Mutating an antibody Fv against AlpA

The target is the prophage CP4-57 regulatory protein AlpA from Paenibacillus: MKFSITKCTELAHEARGEVGECILSLIDEIRILREQVAASPSYPKLVGSAEVSEILGIDRRNMHHKRKTKGFPDPVLVIKSGPLWIEDAIIEFRDESDDRRRKDEDK

The starting Fv, with heavy (H:) and light (L:) chains each numbered sequentially: VH: DVQLVESGGGLVQPGGSRKLSCAASGFTFSRRNMHWVRQAPEMGLEWVAYINADGSEKYYGDTVKGRFTISRDNPKNTLFLQMTSLRSEDTAMYYCARQYFRSSPFRAGFKYWGQGTSVTVSS VL: NIMLTQSPSSLAVSAGERVTMSCKSTQSLLQPGVGLNYLAWYQQKPGQSPKLLIYWASTRHSGVPDRFTGSGSGTDFTLTINSVQPEDLAVYYCHQSYGRPTFGGGTKLEIK

Structure prediction before any mutation:
Amino acid sequence: MKFSITKCTELAHEARGEVGECILSLIDEIRILREQVAASPSYPKLVGSAEVSEILGIDRRNMHHKRKTKGFPDPVLVIKSGPLWIEDAIIEFRDESDDRRRKDEDK
Amino acid sequence: DVQLVESGGGLVQPGGSRKLSCAASGFTFSRRNMHWVRQAPEMGLEWVAYINADGSEKYYGDTVKGRFTISRDNPKNTLFLQMTSLRSEDTAMYYCARQYFRSSPFRAGFKYWGQGTSVTVSS
Amino acid sequence: NIMLTQSPSSLAVSAGERVTMSCKSTQSLLQPGVGLNYLAWYQQKPGQSPKLLIYWASTRHSGVPDRFTGSGSGTDFTLTINSVQPEDLAVYYCHQSYGRPTFGGGTKLEIK
């Protein structure tokens, strides 16, 4: 059975008694721990040119031209194998481009 | 274009309940993490709650934990905040807000805000 | 929780003047490894909801005029408006997302 806060809460209420109370206490601890992890610093997901081209739906050989597009995100690191971007920034760039295309079609 | 429209506010007595709604349009709501943020004259801006895109993860500010429940109805493009055991310090303008990036709950702020709905808790 | 202190609490300037305002954090907002500061700035005009200006301390959100500049790193951050316009009358808030989100108390900008 896949872990689910919602499902386990339902099962805890059905079980009742000390078993039910124990399960609810464990759920509470998991919620607290998840909040602590979410509040902790994390590294953003990084992607290279190959992943960027897949996200944007373009041929990898067109990356050089695509990077010149207005508003294209800057890489955050450049390593020996090439530039790295924050994945979320590339996804936001794609989504903004899609929104702009929709607006133009509505005119 | 992106719109977030809150509703459901009003006057409520202490200990009462209220459910706020936020209607979303202009983006793929089911793919975006959403928040509630409130603003009181004396307390300023305060983050209230977070829900991820499929609703499997929810987090709350300490001042509302155990009393408020965030939820979403993705087919209807609607975000909710169920408030119970309301107190005078819950009096505020309540905004729904769309997180800037899809995958990180806290890292870049809130790209879009609704107009807000006012909740007043008074006896 | 990470506290943000904004200063000054208010100021008044003439149109065309340069304005700076400060946001200081009780903890570093710098993400190790990639060098990003998880600080944002918002503008809230009278009667309106907040509007995002800057994220990652210095990255201008799409559509925000060039006169708005964010700078700083770690615990000390600055928002600068190079040539204030009448429409910049607002309260400006900083916001950190390094940990559980918190906001500064705001800086109110008035135009003489």

All structures and effects here are computed, with each outcome drawn from comparing predicted interfaces rather than from measurement.

Versus the starting design, the mutant with H:Y100H, H:S104G, L:L36R and L:Y38L is predicted to bind far worse. No reliable pose emerges, so the new contacts are unknown. Originally, H:Y100 rests against target E92 and L:L36 against target I86 (unprefixed residues are always the target's). A charged arginine may suit that hydrophobic spot poorly, but any of the mutations could be responsible.

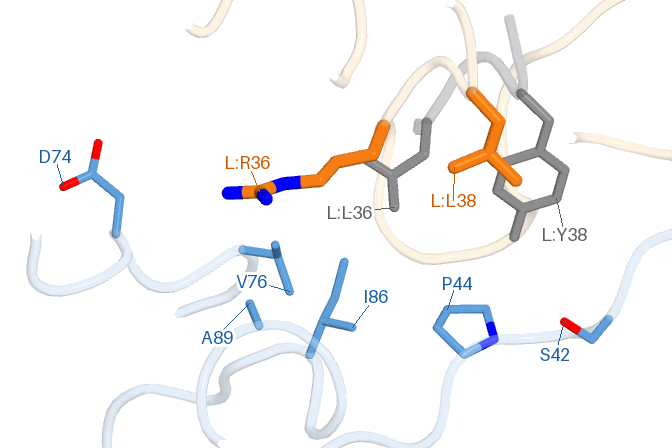
L:L36R and L:Y38L near target S42, P44 and I86, with old side chains gray, new ones orange and target residues blue. In every panel, a dashed line is a polar contact in that particular model; the text counts only contacts that most of the models share.

As a result of H:F27L, H:T28Y, H:Y100L and H:R107K, predicted affinity is gained. In CDR-H1, H:T28 has no steady contact, whereas the tyrosine lies against D98, D99 and R102 and hydrogen-bonds to D99 through its backbone. H:R31 and H:R32 add salt bridges to this acidic helix. H:L27 and H:L100 only graze the target, and H:K107 keeps a bond to the S40 backbone but drops the one to S42. Better CDR-H1 anchoring is the likeliest explanation, and all four mutations enter the incumbent, the best design so far.

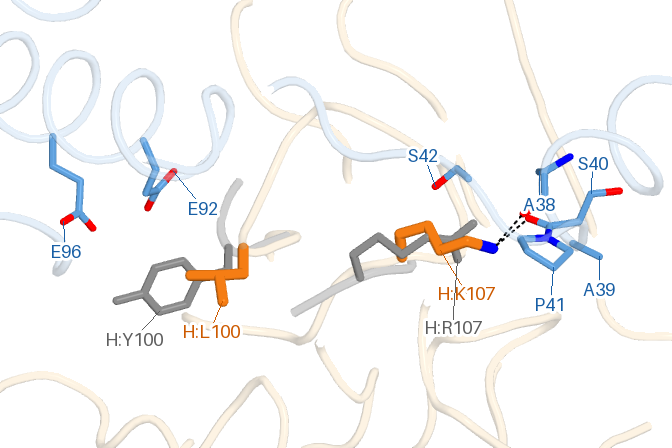
H:R107K and H:Y100L with target S40, S42, E92 and E96.

Computed for H:G26P, H:Y59F, H:F101A and H:R102L: much weaker binding, with no dependable pose. In the incumbent's CDR-H3, H:F101 covers D88, A89 and E92, while H:R102 leans on I91 and pairs with D95. Removing that ring and charge could be costly, though the other two mutations cannot be cleared.

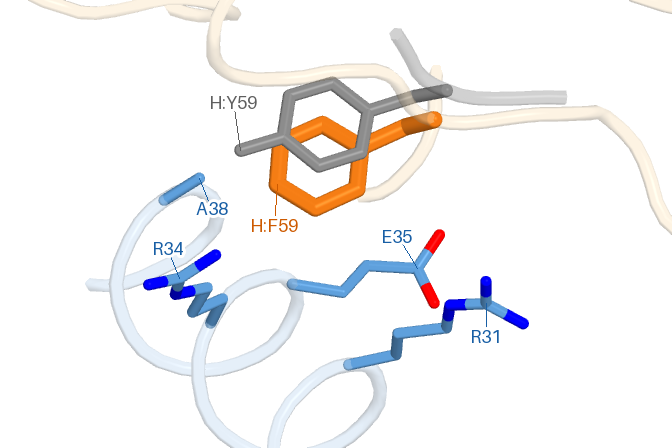
H:Y59F beside target R31, R34, E35 and A38.

For the L:P32S and L:Y38W variant, the modelled strength of binding stays about the same. The tryptophan reaches P44 and the serine brushes Y43, but H:K107 and L:Q31 lose hydrogen bonds to the backbone of the same target loop. Gains and losses may cancel, and the incumbent stays.

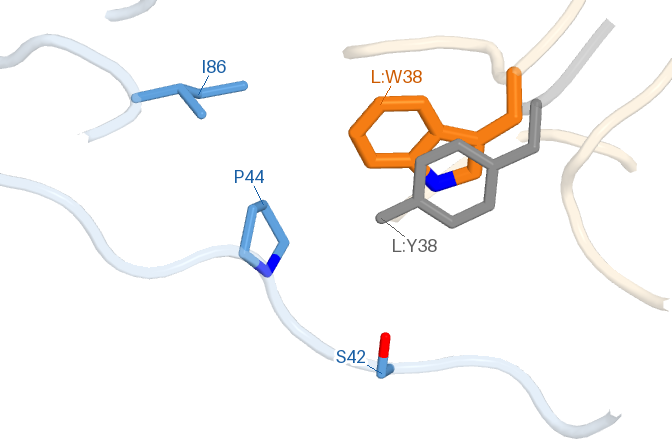
L:Y38W with target S42, P44 and I86.

Versus the incumbent, H:Y28W with H:L100H is expected to bind worse. The tryptophan keeps the backbone bond to D99 and the contact with R102, but no longer packs against D98 or D99. H:H100 sits closer against E92, while H:P105 leaves A38. The larger ring seems a poorer fit at H:28, though it is not tested alone.

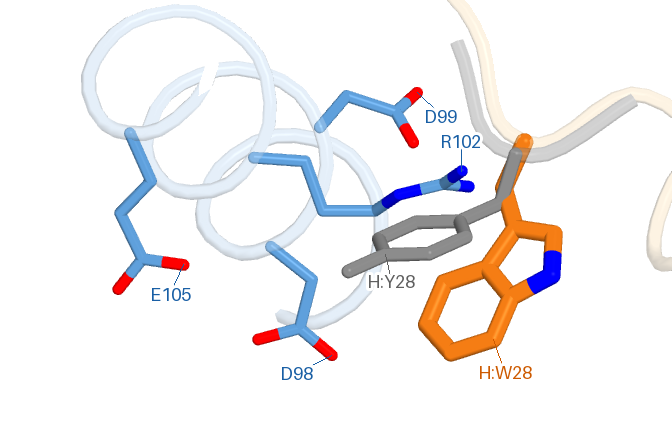
H:Y28W with target D98, D99 and R102.

With H:R102Y and H:F106L, a great deal of predicted affinity is lost, and the model finds no convincing pose. Tyrosine cannot reproduce the arginine's salt bridge to D95, and leucine offers less surface than the phenylalanine that rests on A38. Either could matter.

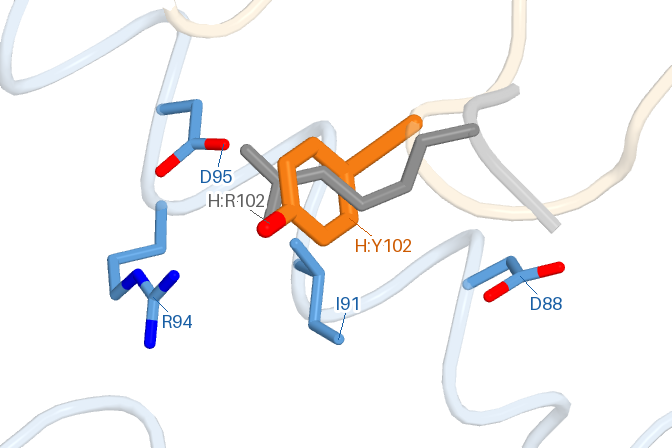
H:R102Y among target D88, I91, R94 and D95.

Computed for H:L27F, H:L100Y and L:G33F: far weaker binding. The first two restore starting residues. H:Y100 regains its packing on E92 and L:F33 settles on Y43, yet H:Y28 loses its packing on D99 and H:R31 its salt bridge to D95. I read this as a loosened CDR-H1 outweighing the added aromatic contacts.

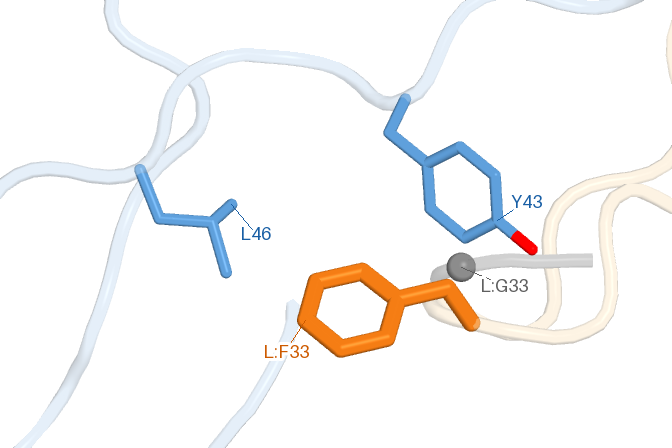
L:G33F with target Y43 and L46.

For the H:K58I and L:H61N variant, the predicted strength of binding grows, and both mutations are kept. Neither position, in CDR-H2 and CDR-L2 respectively, touches the target steadily before or after, so the contacts do not explain the gain.

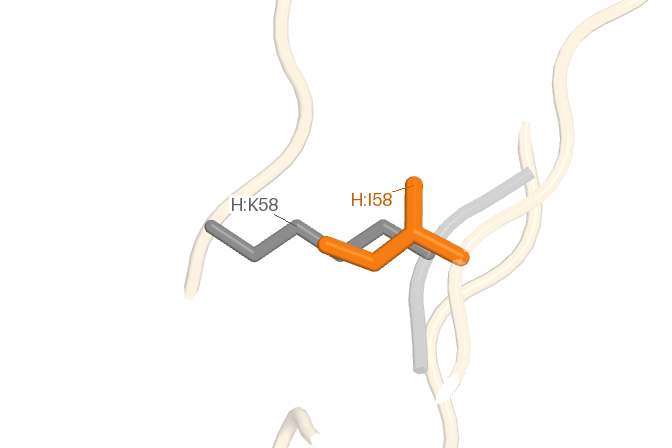
H:K58I, with no target residue near enough to draw.

Versus the incumbent, H:R102G with L:V34S is predicted to bind much worse. Glycine gives up both I91 and the D95 salt bridge, and the small, polar serine retains P44 but loses L46. Leucine, tyrosine and glycine at H:102 all appear in heavily penalized mutants. That suggests the arginine matters despite the like charge of nearby R94, although it is never changed alone.

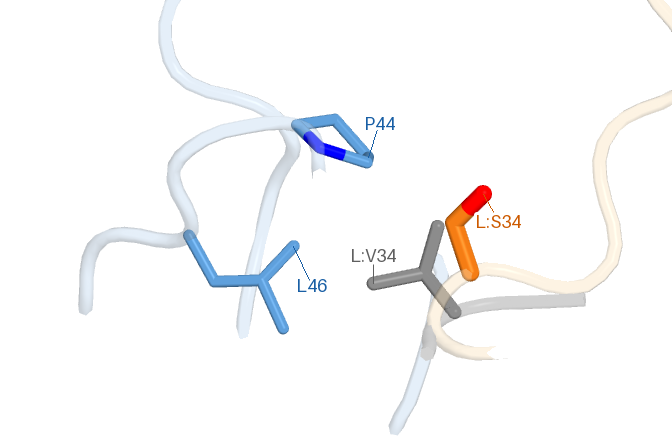
L:V34S with target P44 and L46.

As a result of H:R31S, H:R98K, H:P105Y and L:G33M, modelled affinity falls sharply. H:S31 loses the salt bridges to D95 and D98, and H:K98 pairs only with E92, where arginine's broader charged group also engages E96. H:Y105 adds V37, but H:F106 comes off A38, and L:M33 merely skims P44 and L77. The lost charge pairs are a plausible cause.

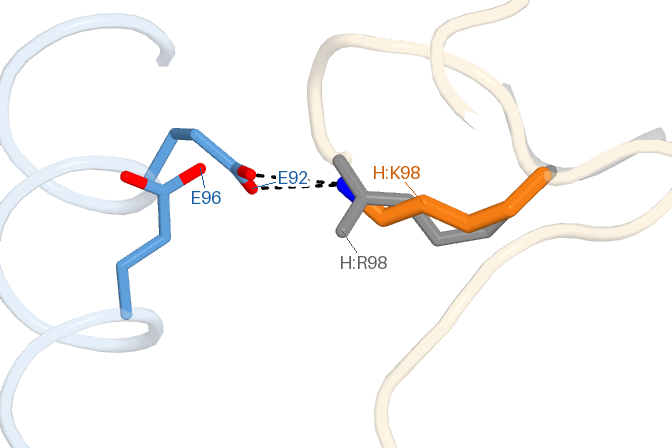
H:R98K with target E92 and E96.

Computed for H:Y28D and L:W56F: greatly weakened binding. L:F56 still packs against I86, whereas H:D28 loses all the tyrosine's contacts, and the bridge from H:R31 to D95 goes too. A carboxylate beside D98 and D99 should be repelled, which makes H:Y28D the stronger suspect.

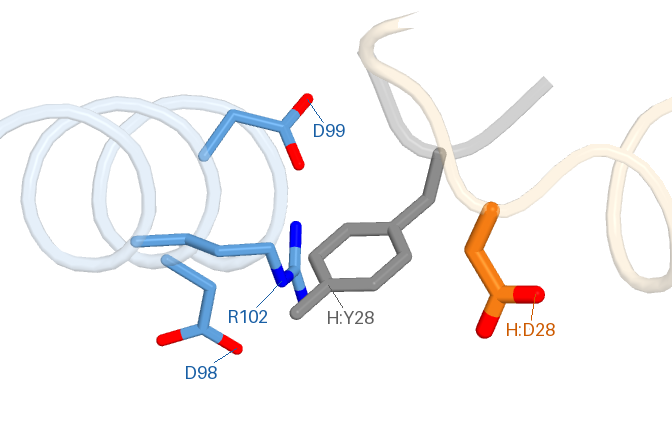
H:Y28D with target D98, D99 and R102.

For the H:Y59H and H:A108T variant, binding is expected to strengthen, and both mutations carry forward. The histidine keeps R34 and E35 and picks up target R31, giving up A38 and a hydrogen bond to the R34 backbone. Nearby, H:G55 now bonds to T6 and H:S56 meets S4, although H:K65 loses its bridge to E35. H:T108 has no steady contact. Perhaps the smaller ring lets CDR-H2 settle against the target's N-terminal segment.

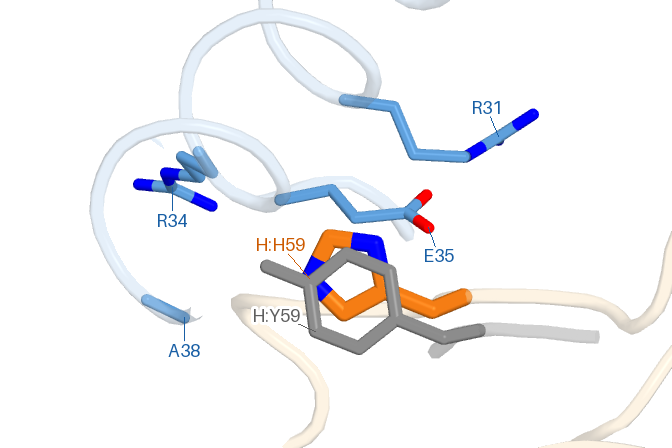
H:Y59H with target R31, R34, E35 and A38.

Versus the incumbent, the combination of H:L100R, H:K111Y, L:V34L and L:R100K is modelled to bind worse. H:R100 gains a salt bridge to E92, L:L34 extends to L77, and L:K100 still pairs with E35. However, H:Y111 cannot keep the lysine's bridge to E96, and H:Y112 loses its hydrogen bond there. The new contacts may not make up for the weaker hold on E96.

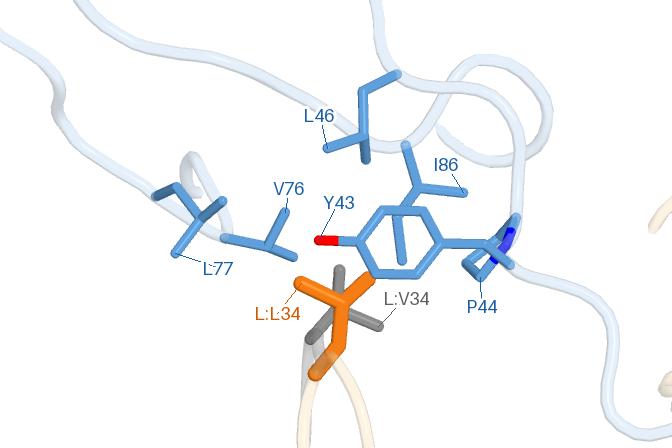
L:V34L among target Y43, P44, L46 and L77.

With H:G109A, L:G33I and L:L36I, predicted affinity is gained, and this mutant becomes the incumbent. In CDR-L1, L:I33 packs against Y43, which glycine only grazes, and L:I36 preserves the I86 contact. L:Q31 gains a bond to the P41 backbone, while L:V34 leaves Y43, H:Y112 loses its bond to E96 and H:A109 has no steady contact. Covering Y43 may help, but phenylalanine also does so in a losing mutant, so shape or the accompanying mutations probably count.

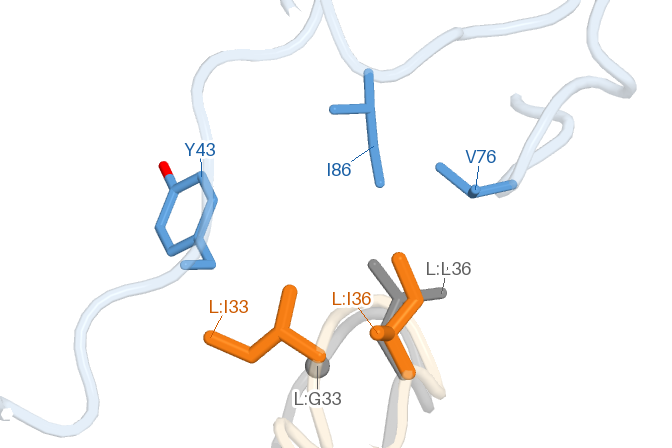
L:L36I and L:G33I with target Y43, V76 and I86.

Computed for H:Y28T, H:S56T, H:E57K and H:K107R: much weaker binding. H:T28 hydrogen-bonds to D99 and R102 but lacks the ring's packing, and H:R107 trades backbone bonds at A38 and S40 for S42. CDR-H2 loses its hold on S4, I5, T6 and R34, possibly because H:K57 puts a positive charge where glutamate lay against R34. New bridges to E92 apparently do not compensate.

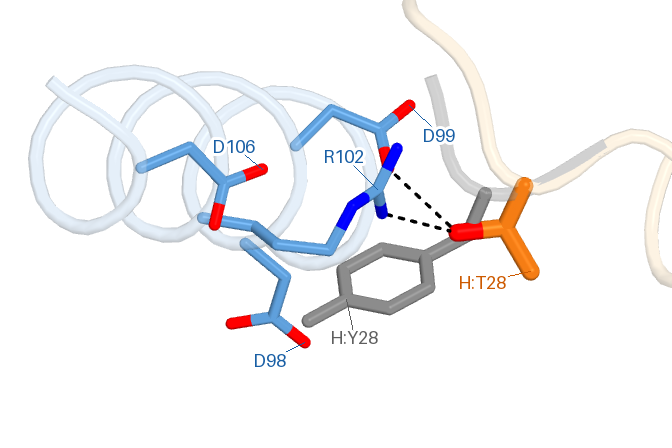
H:Y28T with target D98, D99 and R102.

For the H:R31I and L:R100A variant, the predicted strength of binding shrinks. Isoleucine touches D95 but forfeits the salt bridges to D95 and D98, and alanine forfeits the one to E35. H:R32 and H:K111 pick up E92, but stripping charge from two acidic sites seems to cost more.

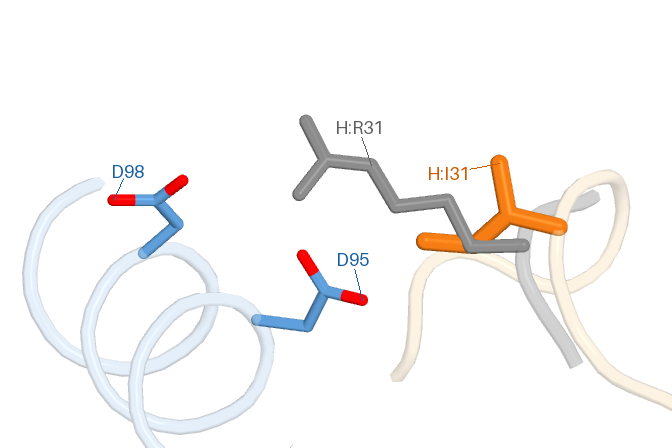
H:R31I with target D95 and D98.

The best design overall is therefore the incumbent completed by H:G109A, L:G33I and L:L36I, predicted to bind far better than the start: VH: DVQLVESGGGLVQPGGSRKLSCAASGLYFSRRNMHWVRQAPEMGLEWVAYINADGSEIHYGDTVKGRFTISRDNPKNTLFLQMTSLRSEDTAMYYCARQLFRSSPFKTAFKYWGQGTSVTVSS VL: NIMLTQSPSSLAVSAGERVTMSCKSTQSLLQPIVGINYLAWYQQKPGQSPKLLIYWASTRNSGVPDRFTGSGSGTDFTLTINSVQPEDLAVYYCHQSYGRPTFGGGTKLEIK

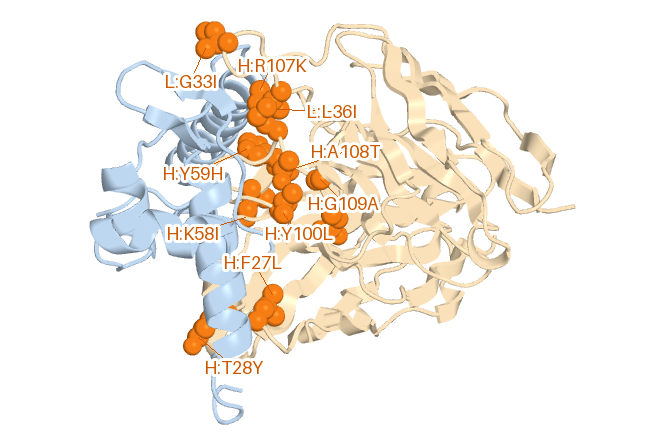
The final complex, with the target pale blue, the binder pale orange and side chains that differ from the start as orange spheres.

Because the mutations come in groups, the preferences at individual positions are inferences. The predictions chiefly favor positive side chains along the acidic helix from E92 to D99: arginines at H:31, H:32, H:98 and H:102, and lysine at H:111. Tyrosine at H:28 covers D98, D99 and target R102, and H:F101 covers the D88 end. On the other helix, E35 pairs with a positive residue at L:100, and H:F106 rests on A38.

The favored CDR-H2 has histidine at H:59 and retains H:G55, H:S56 and H:E57 against S4 to T6 and R34. The patch around Y43, P44, L46 and I86 appears to suit branched hydrophobic residues at L:33, L:34 and L:36, along with L:W56.

The predictions argue against removing the positive charges facing the acidic helix, placing an acid at H:28, or accepting extra bulk that comes at the expense of existing salt bridges and backbone hydrogen bonds.